Designing a minibinder against the flavin reductase RutF

The target was RutF, an NADH-FMN oxidoreductase of the flavin reductase (DIM6/NTAB) family from Alicyclobacillus, possibly represented here by a single domain. Its site brought together helices, strands and loops, offering aromatic side chains, lysines and exposed backbone.

The target sequence: MEKVLDDTLFKRAMGSFVTGVTVLTTEVQGKVHAMTANAFSSLSLHPPLLLVCIHENAKMSELLAHGHPFCVNLLSQSQRELSGYFAGFSTTATFPAFSFLPFAHTQRLDGAICSVACQVEERVHSGDHVIVIGRVQEVVFPDEMTQPLVYFQGQYYDLQKLEN

The starting design, a 75-residue minibinder: ETELERVLRSGDHQRAKEAFEKFKEENPGLSESEALKEFLELLEEAAEGDEELEENYEYFEQFLYNYYFNPFPLV

Here is the predicted structure of the unmutated complex.
């Protein structure tokens, strides 16, 4: 009998690779759209490119047309609630506090450890996702260095530097 | 006030989700993506002209798209 990879085994395997967490932001017709994502990678230095993988049926996939500005907001550890909120996981009646701020033709999420402004360079449909390739235009690191929000095997973690 | 207007006025995303699940059951020939687009059109129409309902519509749109079609974590 052939071994069958199922969704659980695939997700378990992929979840063994620790990631940060991002919130993607973009502005269309005066409205800011936001979506939590961790399928993110740097791609190229010359030119400076990154990628995010977005479900083909997500609203964000529809919004991020070629040339459209968007921002990748790398979340700090203090933004765990925002990670859940922008992923559609929130169960509370109250919204977590957050602000969007103008940044390089779009909006960034205030309080991220880093925000990376992009324009959509290329889109590659593969399987049930679209790879959105962003050309990096501008980066900002807010005031203080904060610890990143860390994700591993479906759980959030604090980052701790190994002692020498 | 219609049922959709009551759902919108509640501001409760769980009620929006339940309403969408019912809409899907009533429209089995639609894919989930098609069903969501049609359901959101009905909600948007129901919200038109009322600022509170329009604000809640925008919240419900983001929540439903992200819940059903943002597989974070994919991994």
């Amino acid at each position: 009998m052939e071994k069958v990879l199922d969704d659980t085994l695939f997700k378990r395997a992929m979840g063994s690779f620790v990631t940060g967490v991002t919130v993607l932001t973009t502005e269309v017709q005066g409205k800011v759209h936001a979506m939590t994502a961790n399928a993110f990678s740097s791609l190229s230095l010359h030119p400076p490119l990154l990628l995010v993988c977005i479900h083909e049926n997500a609203k964000m996939s529809e919004l991020l047309a070629h040339g459209h500005p968007f921002c990748v907001n790398l979340l700090s550890q203090s933004q765990r609630e925002l990670s859940g909120y922008f992923a559609g996981f929130s169960t509370t009646a109250t919204f977590p506090a957050f602000s969007f701020l103008p940044f390089a033709h779009t909006q960034r999420l205030d309080g991220a450890i880093c925000s990376v402004a992009c324009q959509v360079e290329e889109r590659v449909h593969s399987g049930d996702h679209v790879i959105v390739i962003g050309r990096v235009q501008e980066v900002v690191f807010p005031d203080e260095m904060t610890q990143p929000l860390v994700y591993f095997q479906g759980q959030y973690y604090d980052l701790q530097k190994l002692e020498n | 006030e219609t049922e959709l207007e009551r759902v919108l006025r509640s501001g409760d995303h769980q009620r929006a989700k339940e309403a969408f699940e019912k809409f899907k059951e009533e429209n089995p020939g639609l894919s989930e993506s098609e069903a969501l687009k049609e359901f959101l059109e009905l909600l948007e129409e129901a919200a038109e002209g009322d600022e509170e309902l329009e604000e809640n519509y925008e919240y419900f749109e983001q929540f439903l798209y992200n819940y059903y079609f943002n597989p974070f974590p994919l991994v």

The binder initially met this site mainly through its fourth helix and the loop that forms its C-terminal tail. All structures and effects on binding described here were computed, and none was tested experimentally. Each round altered the current lead, meaning the best design up to that point.

Round 1. We begin with S31D and its predicted effect on binding: essentially none. This binder loop position made no consistent contact with the target as either serine or aspartate, so the new charge had no evident partner. Binder Y59 lost its contact with target Y85 at no apparent cost, and the starting design stayed.

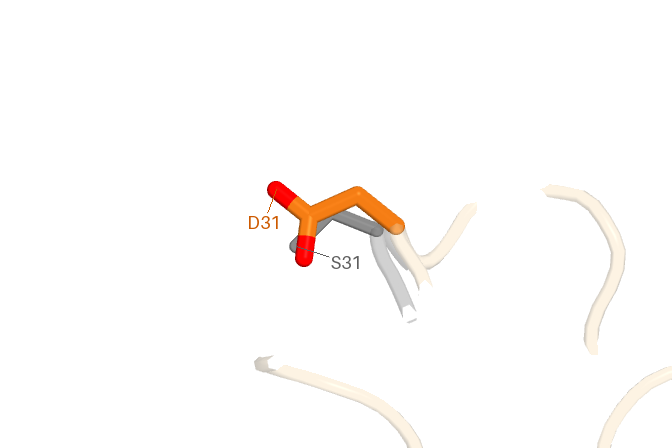
Binder change S31D, with the old side chain gray and the new one orange; target residues, blue in these close-ups, are too distant to appear here. In every panel, a dashed line is a polar contact in that particular model; only those that persist from model to model count as bonds in the text.

Round 2. The F72I variant was predicted to lose strength against the current lead. In the binder's tail, F72 had nestled among target V21, T36, A37, N38, A87 and Y151, whereas the isoleucine variant could not be placed reliably. Isoleucine is also hydrophobic, but shorter and branched, so this pocket probably needed the reach and flat shape of the ring. The change was dropped.

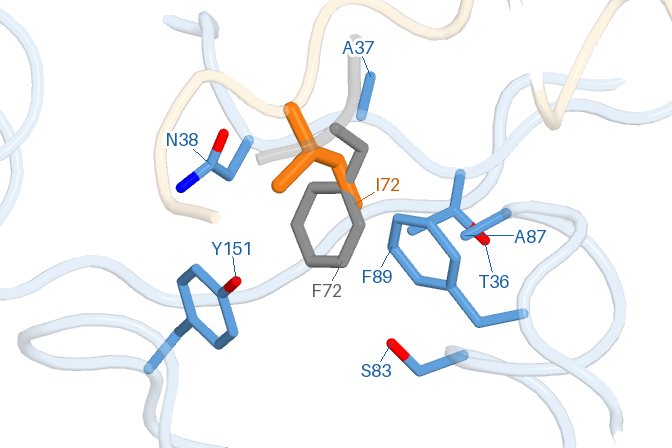
Binder change F72I beside target T36, A37, N38, A87, F89 and Y151.

Round 3. With K37R/E61I/L74Y, predicted binding came out far weaker, and the current lead stood. Binder K37, in the third helix, had no regular partner, and L74 in the tail only grazed target K11 and N38. Binder E61, in the fourth helix, had formed salt bridges with target K31 and K59, which isoleucine cannot make. That loss was a plausible cause, but the variant had no dependable placement and the changes were not tested separately.

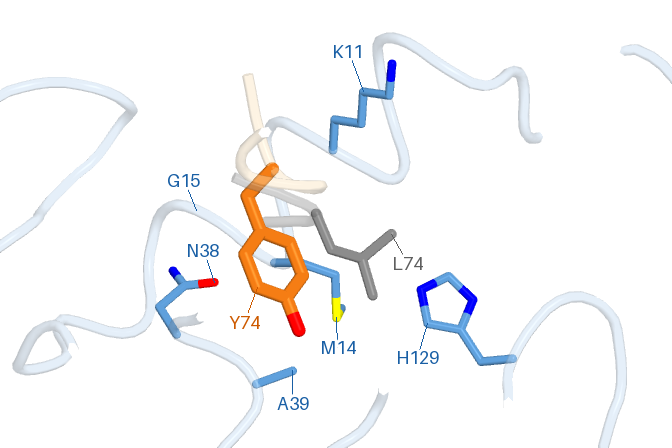
Binder change L74Y near target K11, M14, G15, N38, A39 and H129.

Round 4. N66E/F69S/V75F sent predicted binding sharply downward and was discarded. Binder N66, in the fourth helix, had hydrogen-bonded to the backbone of target A34 and F86. In the tail, F69 had rested against target N57 and A58, and V75 against M14. No trustworthy arrangement emerged for the variant. A longer, charged glutamate may have suited the backbone site poorly, though either tail change could also have contributed.

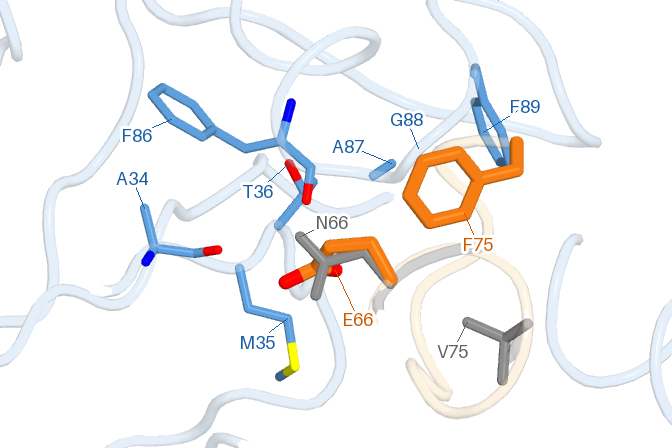
Binder changes V75F and N66E, laid onto the earlier design's pose, with target A34, M35, T36, F86, A87, G88 and F89.

Round 5. The F69Y variant roughly matched the current lead in modelled strength and was not adopted. Tyrosine preserved the ring's contacts with target N57 and A58 and also reached H55, while binder N66 settled against target F86. The site apparently had room for a hydroxyl without rewarding it.

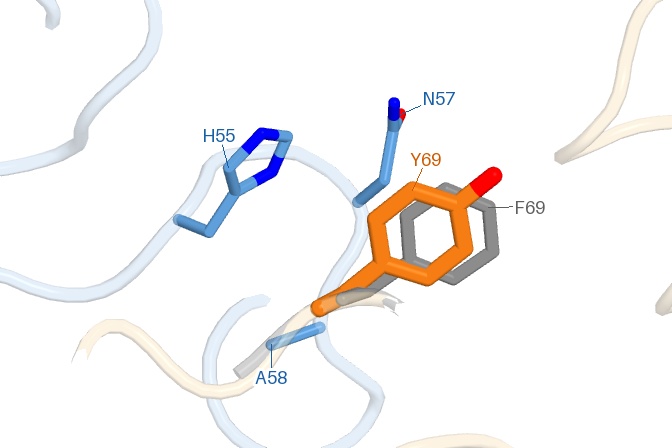
Binder change F69Y beside target H55, N57 and A58.

Round 6. With P71S, predicted binding came out far stronger, and this variant became the current lead. The proline in the binder's tail had only brushed target H55 and H129, while serine formed a hydrogen bond to H129. Because this change came alone, the gain belonged to it. The likely explanation was a small hydroxyl meeting a histidine, perhaps helped by release from proline's backbone constraint.

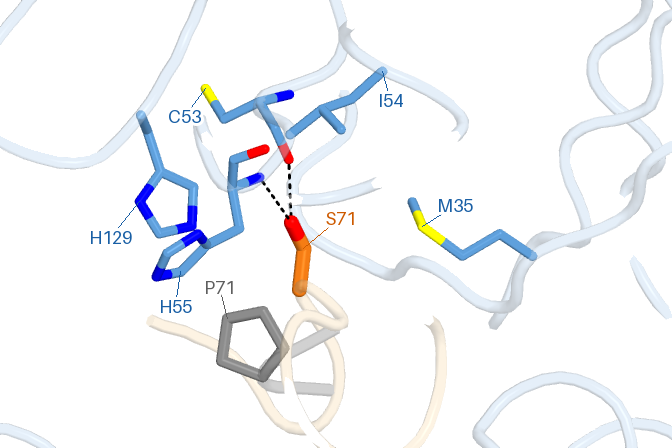
Binder change P71S with target M35, C53, I54, H55 and H129.

Round 7. H13F/E55A/Y67A moved predicted binding upward, and all three changes were carried forward. In the binder's second helix, H13 had made only glancing contact with target Y85 and T92; phenylalanine lay against Y85, S90, T92 and A93. In the fourth helix, position 55 had no lasting target contact before or after, and A67 touched target G88 as tyrosine had. The more hydrophobic ring at 13 offered the most visible explanation, although its share was not isolated.

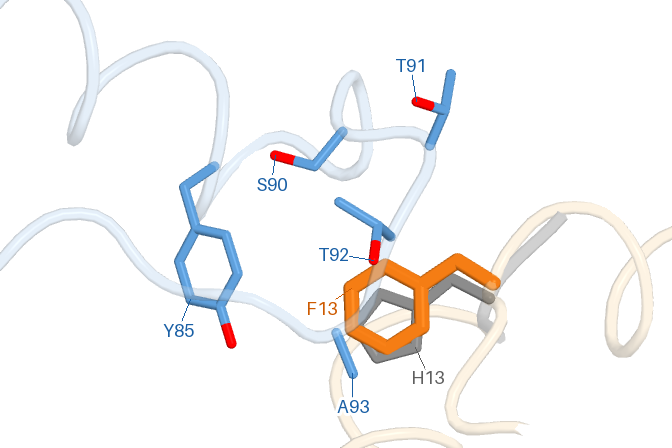
Binder change H13F beside target Y85, S90, T91, T92 and A93.

Round 8. The F13Y/F72W/L74Y variant lost predicted strength and was set aside. Binder W72 held none of phenylalanine's contacts with target V21, T36, N38, F89 and Y151, suggesting that the larger ring did not fit. Binder Y13 shifted to target S90 and F95, and Y74 merely skimmed target N38, where leucine had leaned on K11. Binder N70 also lost its hydrogen bonds to the backbone of target T36 and F86.

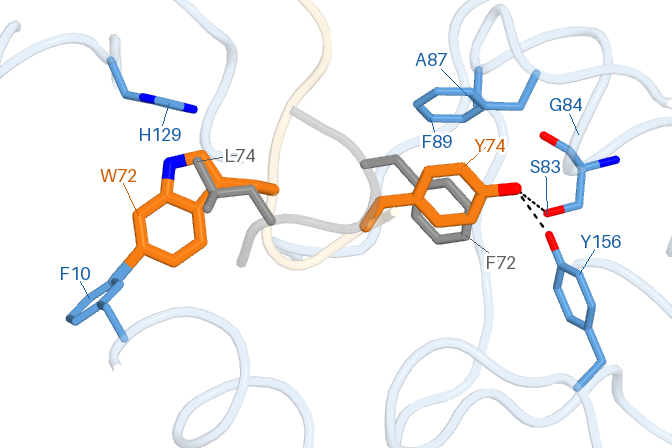
Binder changes F72W and L74Y with target F10, S83, A87, F89, H129 and Y156.

Round 9. With A67S/F69Y/F72K, modelled binding came out much weaker, leaving the current lead in place. Binder S67 added a hydrogen bond to the backbone of target G88, and Y69 stayed against target N57 and A58. Binder K72, however, lay outside the pocket, against target H129. Since F69Y alone had been neutral earlier, suspicion fell mainly on replacing an enclosed ring with a charged chain.

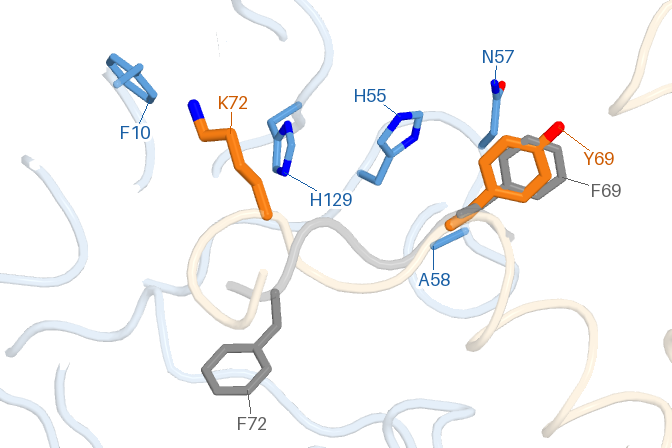
Binder changes F72K and F69Y, with the old binder laid onto the new pose, near target F10, H55, N57, A58 and H129.

Round 10. For E58A/E61M/F72M, the predicted direction was steeply downward, and nothing was kept. Removing both acids from the binder's fourth helix erased the salt bridges from E58 to target K31 and from E61 to target K31 and K59, though M61 still touched K59. Binder M72 made only faint contact with target N38. Charge pairing and pocket filling disappeared together, so their costs could not be separated.

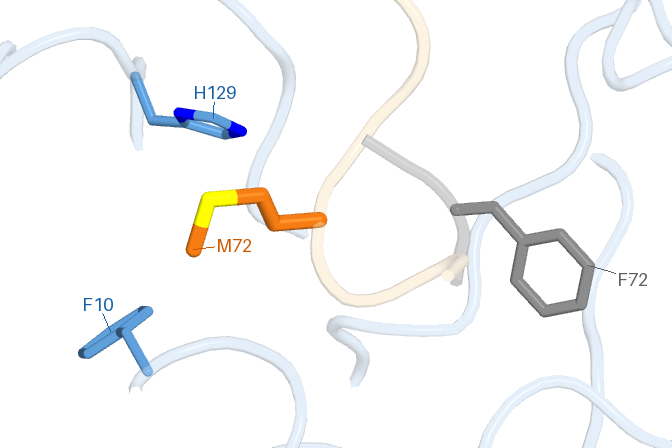
Binder change F72M, with the old binder laid onto the new pose, near target F10 and H129.

Round 11. The F13L/Y59M/F69A variant kept about the predicted strength of the current lead and did not replace it. Binder L13 met target Y85 and F95. In the fourth helix, M59 spread across target Y85, F95, P96 and F98, where tyrosine had touched only F95. Binder A69 retained target A58 and hydrogen-bonded through its backbone to H55, while binder E61 lost its salt bridge to target K59. Gains may have offset losses, but none of these three rings was indispensable in this combination.

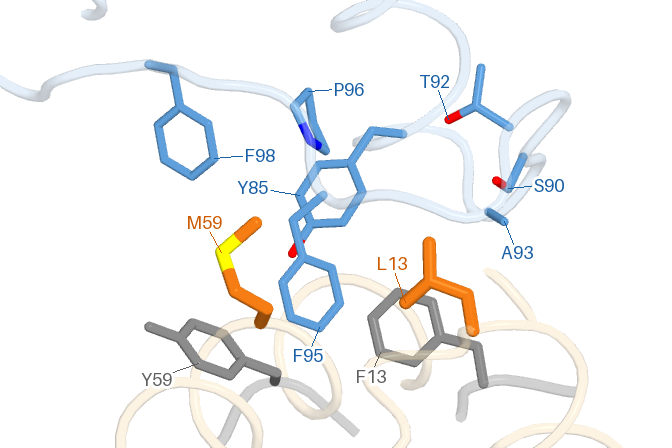
Binder changes F13L and Y59M with target Y85, S90, T92, A93, F95, P96 and F98.

Round 12. With F13M/N66D/F72Y, predicted binding came out far weaker, and the variant was rejected. Its position on the target was too uncertain to assign contacts. Aspartate at binder 66 lacked the amide hydrogens that asparagine can donate to target backbone, and tyrosine at 72 added a hydroxyl to a ring that had been closely surrounded. Either might have hurt, as might exchanging the ring at 13 for methionine.

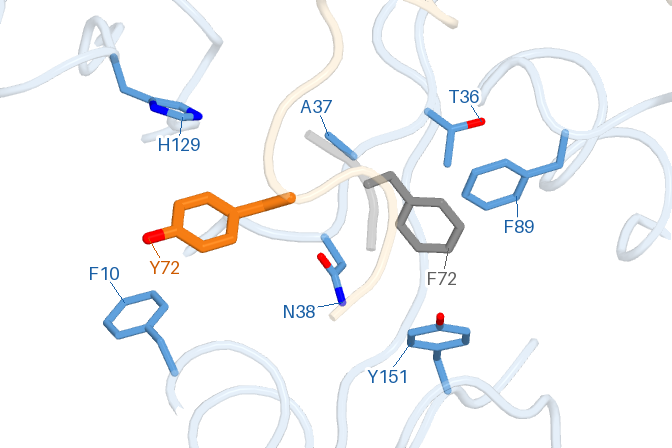
Binder change F72Y with target F10, T36, A37, N38, F89, H129 and Y151.

Round 13. V75Q shifted predicted binding downward and was not retained. The binder's terminal valine had sat against target A39, whereas glutamine lay against M14. Binder N70 traded its hydrogen bonds to the backbone of target T36 and F86 for one to A87, and binder F13 lost target S90. The longer polar side chain may have unsettled the tail in this design.

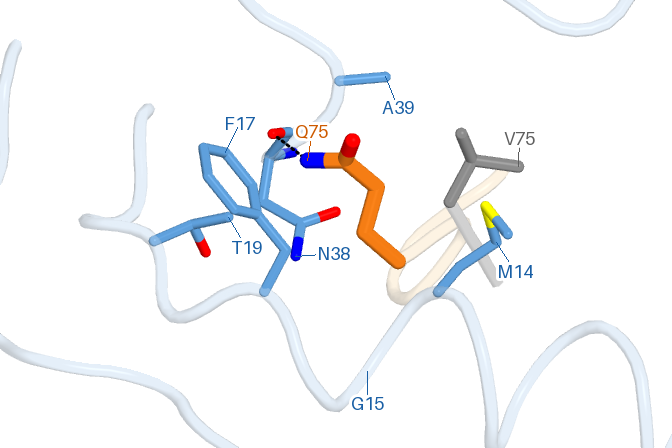
Binder change V75Q near target M14, G15, F17, T19, N38 and A39.

Round 14. The F13Y/Y59M/F63L variant was predicted to be weaker than the current lead, which stayed. Binder Y13 gained a hydrogen bond to the backbone of target G88 but gave up phenylalanine's contacts with Y85, S90, T92 and A93. Binder M59 touched only target F95, and L63, in the fourth helix, moved from target G88 to Y85. The salt bridge between binder E58 and target K31 also vanished. The new hydrogen bond apparently did not repay these losses.

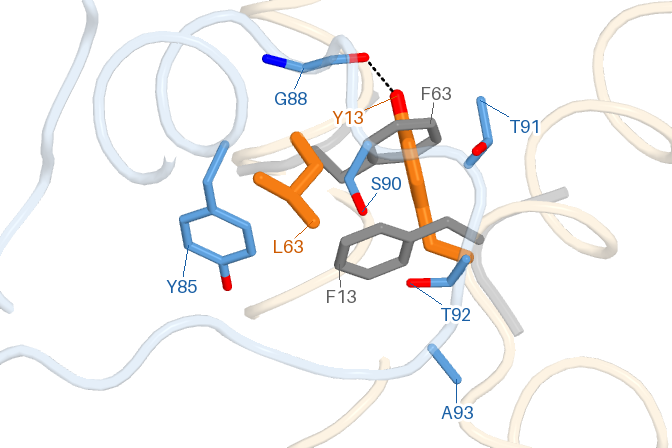
Binder changes F13Y and F63L with target Y85, G88, S90, T91, T92 and A93.

Round 15. With E58D/Y59R/L74S, predicted binding came out stronger, and the variant became the current lead. Binder D58 preserved the salt bridge to target K31, and R59 lay against target F95, as arginine often does with aromatic rings. Binder S74 exchanged leucine's contact with target K11 for a hydrogen bond from its own backbone to target N38. Binder S71 gained a bond to the backbone of target H55, while binder N70 lost target M35 and T36. A better-seated tail may explain the gain, but no change earned individual credit.

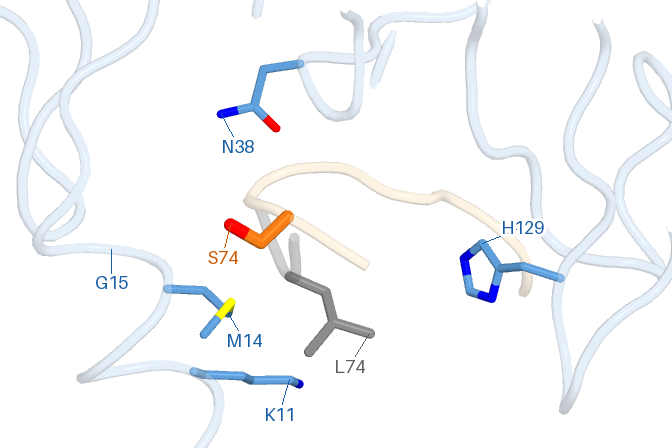
Binder change L74S near target K11, M14, G15, N38 and H129.

Round 16. E25R/P73R/V75Q left predicted binding about level, and the current lead remained. Position 25, in the binder's second helix, had no stable target contact either way. Binder R73 met target F89 where proline had met Y151, and Q75 loosened valine's contact with target H129. Binder N70 regained its bond to the backbone of target T36. V75Q had hurt on its own earlier, so its cost seemed to depend on the surrounding residues.

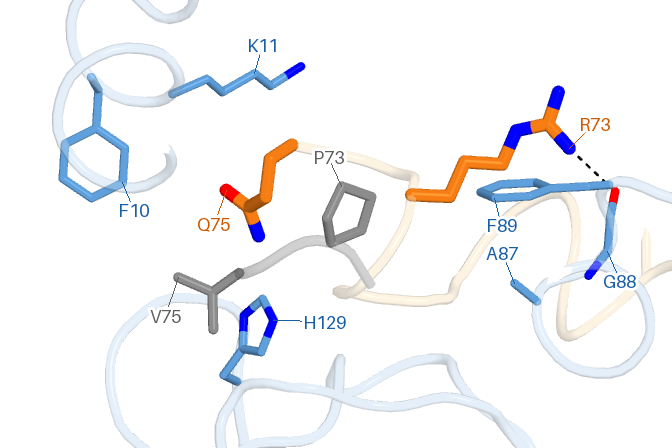
Binder changes V75Q and P73R, with the old binder laid onto the new pose, near target F10, K11, A87, G88, F89 and H129.

The best design overall came from round 15 and carried H13F/E55A/E58D/Y59R/Y67A/P71S/L74S. It was predicted to bind far better than the starting design, and its interface was modelled with confidence.

The final sequence: ETELERVLRSGDFQRAKEAFEKFKEENPGLSESEALKEFLELLEEAAEGDEELEANYDRFEQFLYNAYFNSFPSV

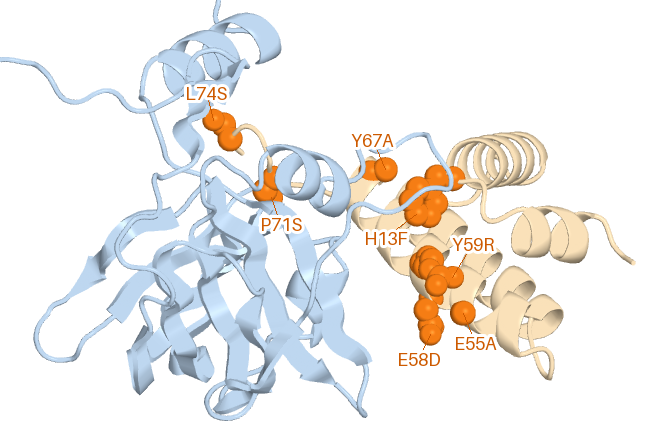
The whole final complex, with the target pale blue, the binder pale orange and side chains that differ from the start as orange spheres.

So what did this target want? The predictions favored phenylalanine at binder 72, filling the pocket lined by target V21, T36, A37, N38, F89, Y151 and Y156. Every variant that replaced it fared worse, though only isoleucine was tested alone. Next to it they favored serine over proline at 71, hydrogen-bonding to target H129 and the backbone of H55.

Along the binder's fourth helix, the predictions favored keeping acids at 58 and 61 opposite target K31 and K59, and asparagine at 66 against the backbone of target A34 and F86. They also favored a nonpolar side chain at binder 13 beside target Y85, and a small serine at binder 74 near target N38. All of this evidence came from grouped changes. Binder positions 59, 69 and 73 accepted more variety.

The predictions argued most consistently against replacing F72. More tentatively, they argued against an acid at binder 66, a hydrophobic residue at 61, tyrosine at 13 or 74, and glutamine at 75 as a lone change.